# Side-chain swaps in a minibinder for an N-acetyltransferase domain-containing protein

How can a small protein hold a surface where nonpolar side chains sit among long, charged ones? It has to cover the former without leaving the latter buried and unpaired. That is the problem at this site on an N-acetyltransferase domain-containing protein from Gammaproteobacteria.

Target sequence: MNNVIITQLDPVKVPLVKRFYKEHYPTGKANKSELIYSLLLDNELCGIVRFRTIENNRLLTGMAISKQHRGKQLGSQLMDYCAQHTLTEDDYCFAYAHLTNFYARHLFIQIDPKDLPNGLRVLYERYSNSGKDLIPMHYQQNC

The starting binder, 64 residues long: QIEVEVYPLDDGRYMLYLNGEYIAMTRKQLQDFQQALREDPEDDEETRELLRELDAFLAEEEAQ

Predicted starting complex, target first:
């Protein structure tokens, strides 16, 4: 039986995230001021997600699962953990088009960029102007 | 101060114990982590302490 452990990453371990991203998500970056969750499968680092504070809101970003362990629902387990421990209606993500259904299953709703809070809208526009094709989504606990 | 131990595993990998968490790595992953610590722009005393422990471990292992 495989053992999944999800914890908040100690800032001294942020260089582990840098190593992980070089292997599994080469454009990812991390710093010690961010809230970071790690997923270990049988003691192996297999997943990372980060929360970046932007004024009064947060951007869920850098979500990555190791290539050899994709398709095992680890991303969903990591998102379920975030929903239990962290996610509020202050949380947003900028999703690539092929991932919008994944985030929608975890209660993120696509929104118009003009409806983003100011700091997040400025960041989104900067990414769009650099050529990234991202879809803004907002965590909405419903009902 | 950090709590750190690094030791080899029977399968050729390494275990890093760091502040209450056990993380298993291949030798390449451990070396990549060492390099990431060396290049860390947010260098602080805990990072330097961790790097010293990794440097010492890998140097001693090379001498054997």
């Amino acid at each position: 039986m495989n053992n999944v452990i999800i914890t908040q990453l100690d800032p001294v371990k942020v260089p582990l995230v840098k190593r992980f991203y070089k292997e599994h998500y080469p454009t990812g970056k991390a710093n010690k001021s961010e809230l970071i969750y790690s997923l270990l499968l049988d003691n192996e680092l297999c997943g990372i997600v980060r929360f970046r504070t932007i004024e009064n809101n947060r951007l869920l970003t850098g979500m990555a699962i190791s290539k050899q362990h994709r398709g095992k629902q680890l991303g969903s387990q990591l998102m379920d953990y975030c929903a239990q421990h962290t996610l509020t209606e202050d949380d947003y993500c900028f999703a690539y088009a092929h991932l919008t259904n994944f985030y929608a299953r975890h209660l993120f709703i696509q929104i118009d960029p003009k409806d983003l809070p100011n700091g997040l809208r400025v960041l989104y526009e900067r990414y769009s102007n650099s050529g990234k094709d991202l879809i803004p989504m907002h965590y909405q606990q419903n009902c | 101060q950090i709590e750190v131990e690094v030791y080899p595993l029977d399968d050729g990998r390494y275990m890093l114990y760091l502040n209450g968490e056990y993380i298993a790595m291949t030798r390449k992953q451990l070396q990549d982590f060492q390099q990431a610590l060396r290049e860390d722009p947010e260098d602080d005393e805990e990072t330097r302490e961790l790097l010293r422990e990794l440097d010492a471990f890998l140097a001693e292992e090379e001498a054997q």

The target's helical V12, P15 and L16 offer nonpolar surface, with K13, K18, R19 and the loop residue K32 supplying positive charge around them. All structures and binding effects here come from prediction, with no laboratory measurement behind them. Each round makes one or more swaps in the reference, the best binder so far.

## Round 1: L to Y at position 18

Problem: In which direction does swapping L to Y at position 18 push predicted binding?

Solution: Steeply downward. The binder's L18, on its second strand, rests against target V12 and K13 and makes a backbone hydrogen bond to K13. With tyrosine, no reliable bound arrangement emerges. The spot may suit leucine's size and nonpolar shape closely, so the starting design stays.

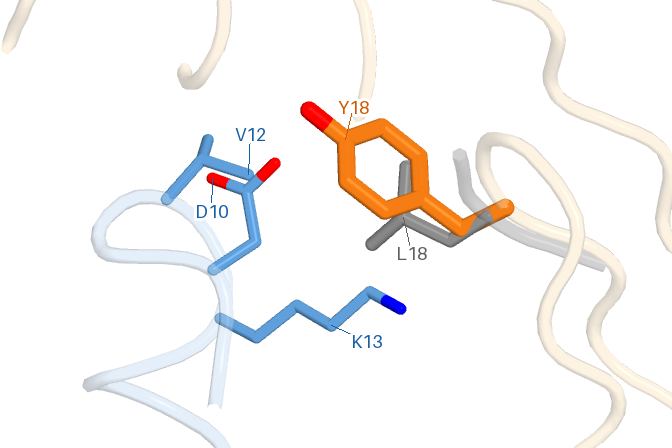
L to Y at position 18 near target D10, V12 and K13, with the old side chain gray, the new one orange and target residues blue. Throughout, dashed lines are the polar contacts of just the one model drawn; only those that persist from model to model count as bonds in the text.

## Round 2: E to D at position 42

Problem: What does E to D at position 42 do to the modelled interaction?

Solution: Nothing notable, and the reference stands. The binder's loop residue E42 touches target N31 and K32, hydrogen-bonding to K32 through its backbone and also to that lysine's backbone. Aspartate retains the charge, the K32 contact and the first bond. Losing the rest, along with binder M15's contact with target N43, seems tolerable here.

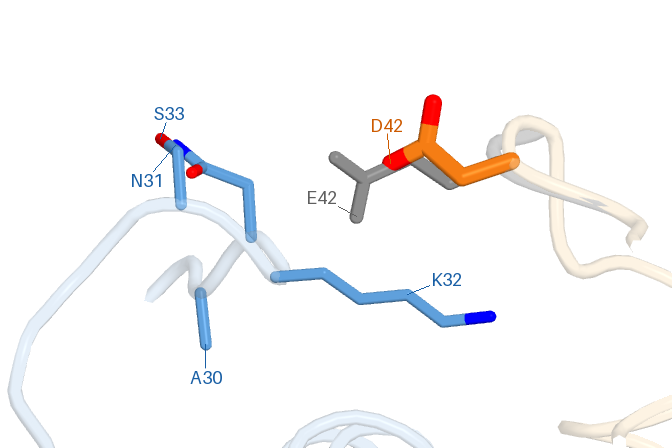
E to D at position 42, beside target N31 and K32.

## Round 3: E to N at position 42

Problem: Is E to N at position 42 bad news for predicted binding?

Solution: Yes, and the swap is dropped. Of glutamate's contacts, asparagine preserves only the backbone hydrogen bond to target K32. It resembles aspartate in size but is neutral, suggesting that charge helps beside this lysine in the present design.

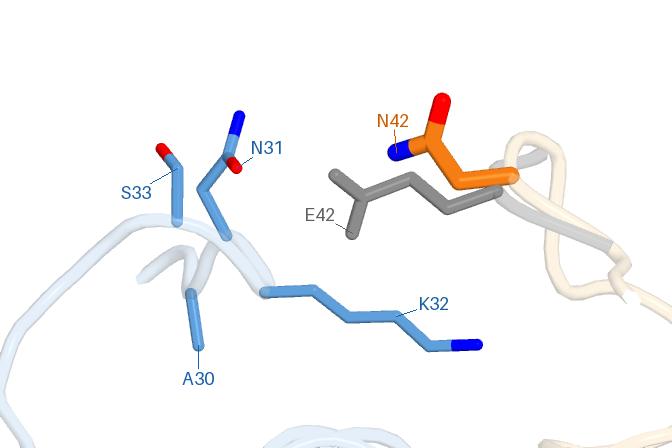
E to N at position 42, near target N31 and K32.

## Round 4: F to Y at position 33

Problem: What is the expected effect of F to Y at position 33?

Solution: It is expected to enhance binding, and this variant becomes the reference. On the binder's first helix, tyrosine covers target P15 and L16 as phenylalanine does and adds a hydrogen bond to the target's V12 backbone. The hydroxyl plausibly helps by finding a polar partner at the patch's edge.

Binder I23 and A36 also gain contacts with target K13 and R19, respectively. Binder L18 loses its backbone bond, and binder Q29 leaves target R19.

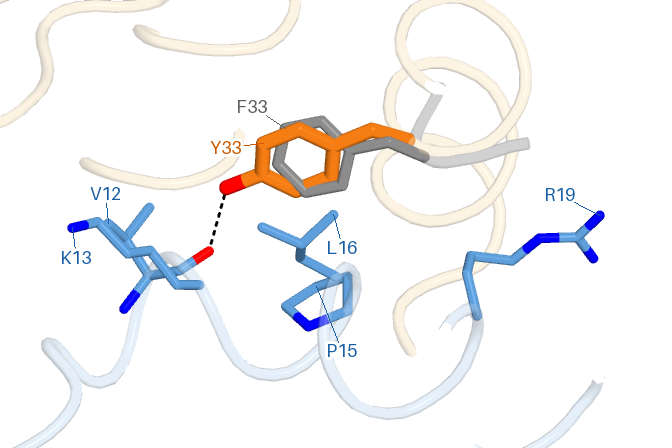
F to Y at position 33, with target V12, P15 and L16.

## Round 5: T to L at position 47

Problem: Is the variant with T to L at position 47 predicted to bind better, worse or the same?

Solution: Worse, so threonine stays. T47, on the binder's second helix, hydrogen-bonds to target K32, whereas leucine lies against target V12 and P15. The contacts gained in round 4 disappear, and those lost there return. In this setting, the new nonpolar contact apparently fails to repay the lost hydrogen bonds.

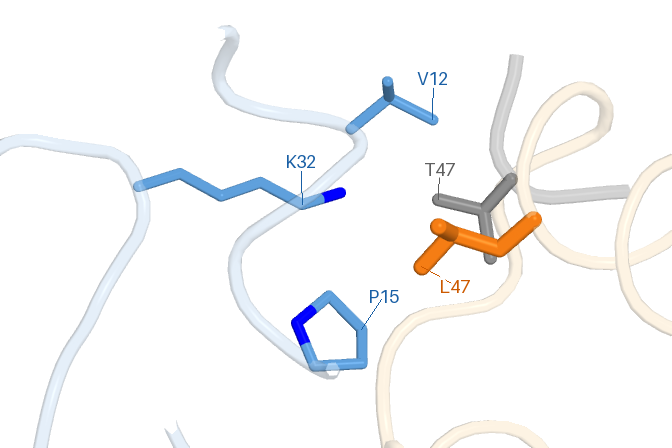
T to L at position 47, with target V12, P15 and K32.

## Round 6: E to K at position 21, A to I at 36, L to K at 37

Problem: Imagine swapping E to K at position 21, A to I at 36 and L to K at 37. How would computed affinity compare?

Solution: It would be far lower, and the set is discarded. No dependable complex is predicted. In the reference, the binder's third-strand E21 hydrogen-bonds to target T7, pairs with K13 and touches L40, while binder A36 and L37 meet target P15. One new lysine might repel target K13 and the other might bring charge onto a nonpolar patch, but the effects cannot be separated.

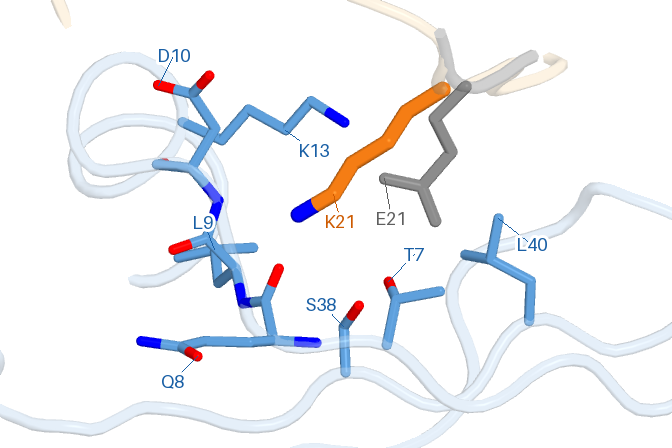
E to K at position 21, laid onto the earlier design's pose, near target T7, K13 and L40.

## Round 7: L to N at position 18, N to D at 19, E to D at 46

Problem: Which way do L to N at position 18, N to D at 19 and E to D at 46 move predicted binding?

Solution: Sharply downward, leaving the reference in place. Binder N18 only grazes target K13, where leucine covers V12 and K13. The loop's D19 loses asparagine's hydrogen bond to target D10, perhaps through like-charge repulsion. On the second helix, D46 gives up glutamate's contact with target V12. Any of these losses could contribute.

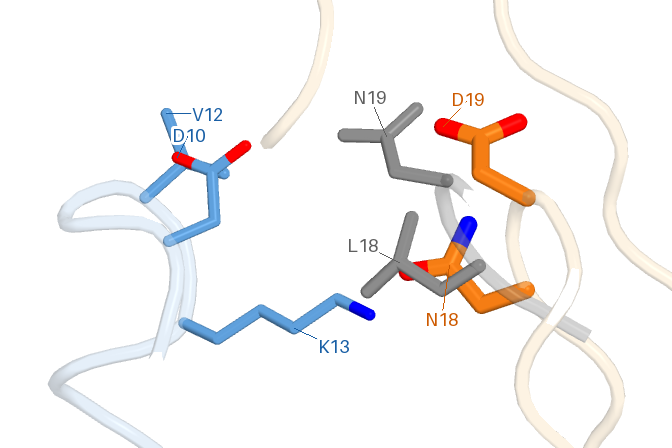
L to N at position 18 and N to D at 19, near target D10, V12 and K13.

## Round 8: E to T at position 42

Problem: What does E to T at position 42 do to the predicted interaction?

Solution: It loosens it, and glutamate stays. Threonine touches target K32 but makes neither of glutamate's hydrogen bonds, and binder Y33 loses its bond to target V12. A new salt bridge from binder E39 to target K18 apparently cannot compensate. As in round 3, a short neutral residue seems to serve this version of the loop poorly.

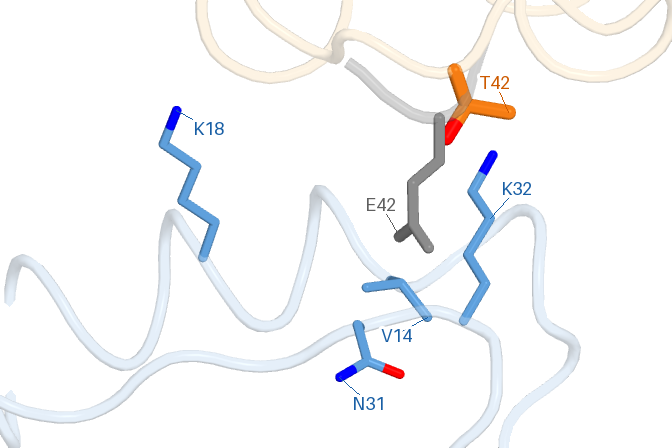
E to T at position 42, with target K18, N31 and K32.

## Round 9: L to F at position 37

Problem: Is L to F at position 37 bad news for modelled binding?

Solution: Yes, very bad, so it is not kept. From the first helix, leucine touches target P15, and phenylalanine reaches target L16 as well. However, binder M25 loses target L16, binder I23 loses target K13, and binder Y33 loses its hydrogen bond. The ring may gain its extra contact by displacing its neighbors.

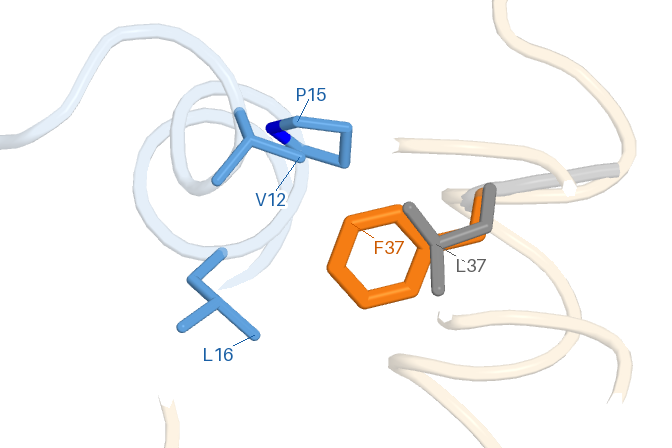
L to F at position 37, with target P15 and L16.

## Round 10: E to D at position 42

Problem: With Y33 now in the binder, what is expected from E to D at position 42?

Solution: It is expected to diminish binding, and the reference stands. Aspartate again keeps its backbone bond and contact with target K32 but lacks glutamate's second bond and its reach to target N31. These local changes match round 2, so they do not explain the different outcome.

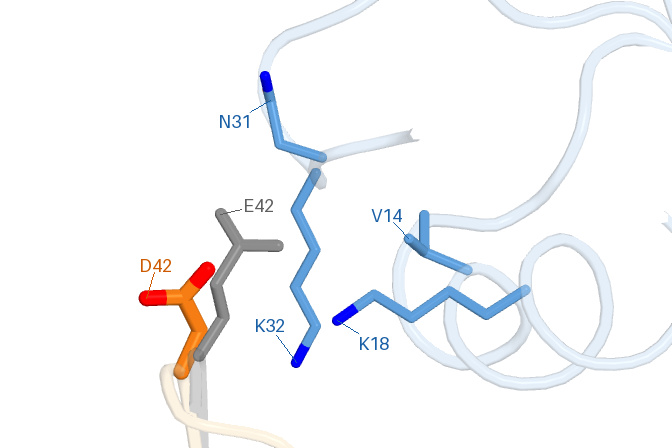
E to D at position 42, near target N31 and K32.

## Round 11: A to I at position 36

Problem: Does A to I at position 36, on its own, make predicted binding better, worse or the same?

Solution: Better, giving a new reference. On the first helix, alanine touches target P15 and R19, and isoleucine adds K18. The larger side chain probably fills space along the nonpolar stems of those charged residues. Binder L16 also meets target L16, and binder L18 regains its backbone bond. Binder Y33's hydrogen bond disappears, so the improvement evidently does not require it.

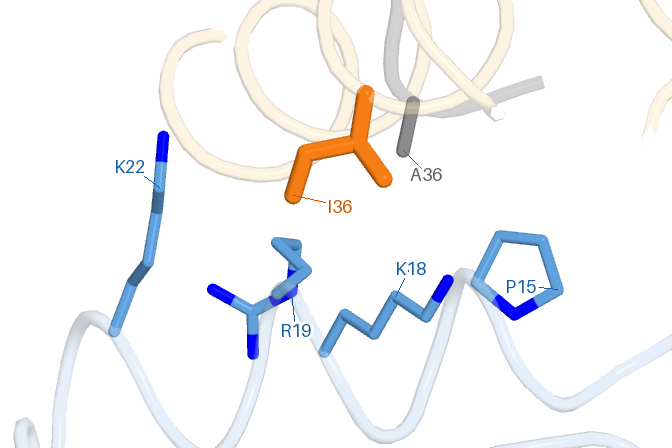
A to I at position 36, with target P15, K18 and R19.

## Round 12: Y to H at position 22

Problem: If only Y to H at position 22 is swapped, how does computed affinity compare?

Solution: It is roughly unchanged, and tyrosine stays. This third-strand residue hydrogen-bonds to target N43 through its backbone, which histidine does equally well.

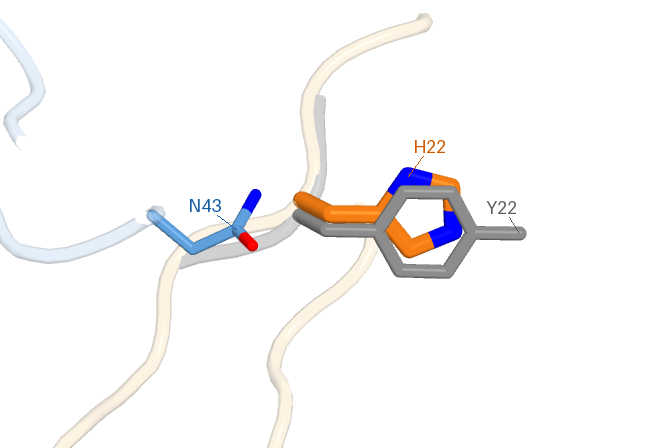
Y to H at position 22, beside target N43.

## Round 13: T to L at position 47, L to I at 50, E to A at 53

Problem: In which direction do T to L at position 47, L to I at 50 and E to A at 53 push predicted binding?

Solution: Upward, and all three second-helix swaps enter the reference. Binder L47 again trades a hydrogen bond to target K32 for contact with V12 and P15. Position 50 just brushes target V12 before and after, and position 53 has no consistent target contact either way. Binder E42 loses target N31 and its backbone bond to K32.

No single swap earns the credit. Leucine alone is unfavorable in round 5, so its companions or the newly present I36 may make the difference.

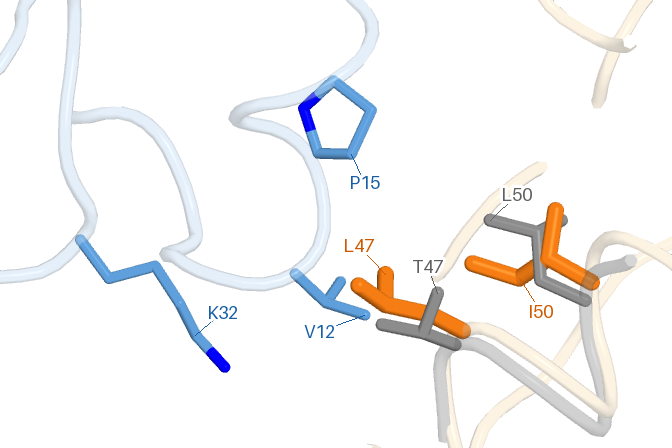
T to L at position 47 and L to I at 50, with target V12, P15 and K32.

## Round 14: I to E at position 50

Problem: What does I to E at position 50 do to the modelled interaction?

Solution: It loosens it, so isoleucine stays. The faint contact with target V12 vanishes, binder L16 and M25 lose target L16, and binder N19 loses its bond to target D10. A charge here may disturb how the second helix sits, weakening the interface indirectly.

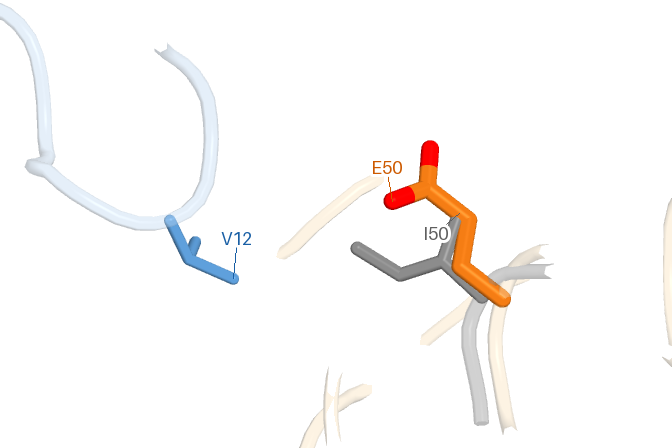
I to E at position 50, near target V12.

## Round 15: E to N at position 42

Problem: In the current reference, is E to N at position 42 bad news for predicted binding?

Solution: It is neither good nor bad, and glutamate is retained. Binder E42 now forms a salt bridge with target K32, which asparagine hardly reaches. Unlike in round 3, the reference already lacks E42's backbone bond and its contact with target N31, so there may be less to lose.

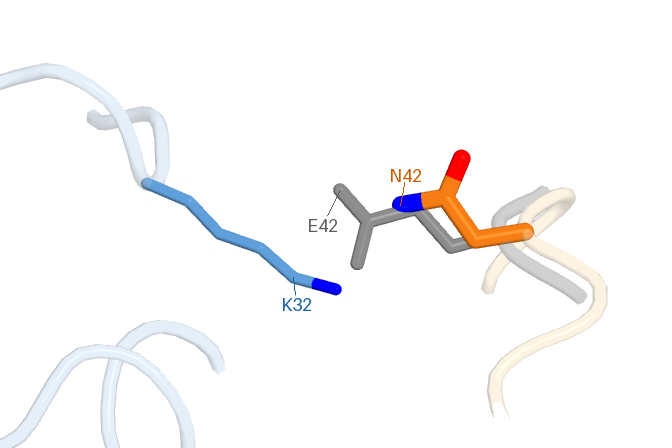
E to N at position 42, beside target K32.

## Round 16: E to D at position 21, Y to V at 22, Y to M at 33

Problem: What is the expected effect of E to D at position 21, Y to V at 22 and Y to M at 33?

Solution: They are expected to diminish binding greatly, and none is kept. Binder D21 still pairs with target K13 but no longer reaches T7 or L40. Binder V22 loses the backbone bond to target N43. Binder M33 touches target P15, L16 and R19 as tyrosine does, though binder I36 loses P15. A weakened strand edge and the missing ring are both possible causes.

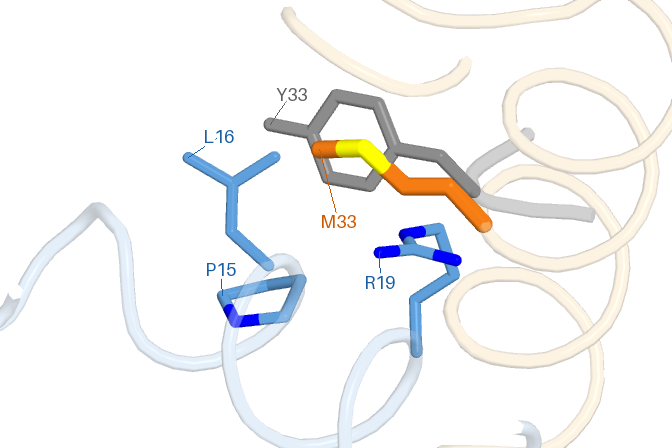
Y to M at position 33, with target P15, L16 and R19.

## Round 17: Y to H at position 22

Problem: With the altered second helix, is Y to H at position 22 predicted to be better, worse or the same?

Solution: About the same, so the reference stands. Both residues make the backbone bond to target N43, suggesting that either ring supports the necessary strand geometry.

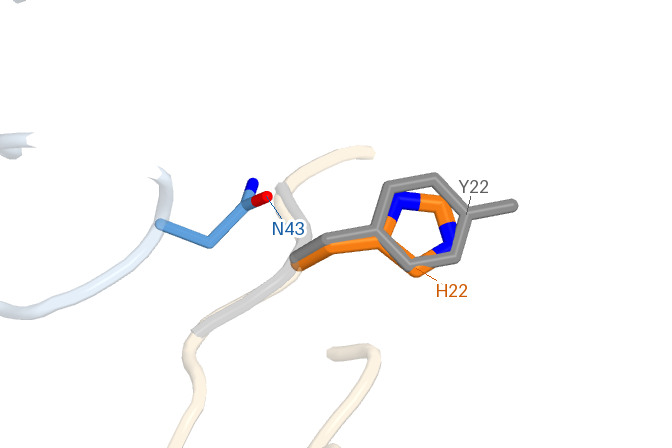
Y to H at position 22, next to target N43.

## The resulting design

The best design is the reference from round 13, with a confidently modelled interface and much better predicted binding than the start. It carries F to Y at position 33, A to I at 36, T to L at 47, L to I at 50 and E to A at 53.

Final sequence: QIEVEVYPLDDGRYMLYLNGEYIAMTRKQLQDYQQILREDPEDDEELREILRALDAFLAEEEAQ

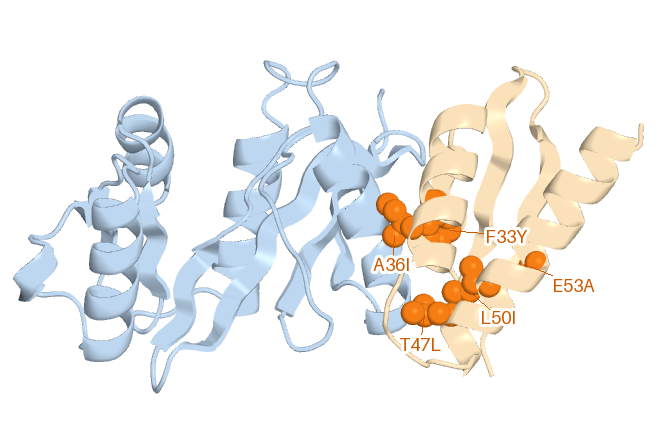
The whole final complex, with the target pale blue, the binder pale orange and side chains that differ from the start as orange spheres.

## What does this target want from a binder?

The predictions favor a well-fitted nonpolar cover over target V12, P15 and L16. On the binder, that means tyrosine at 33, isoleucine at 36 reaching target K18 and R19, and leucine at 37, with another leucine at 18 against target K13. Leucine at 47 is favored only in a design that also has I36, I50 and A53.

Around this center, the modelled interface uses binder E21 against target T7 and K13, binder N19 against target D10, and backbone bonds from binder positions 22 and 24 to target N43. Tyrosine or histidine serves at 22. The binder's acidic loop pairs D40 with target K18, and E42 and D44 with target K32. Glutamate is the safest choice at 42, although its importance varies between designs.

The predictions argue against the aromatic rings tried at 18 and 37 and against an acid at 50. Shortening or reversing the acid at 21, making 18 polar and adding charge at 19 or 37 also look risky, but that evidence comes only from combined swaps.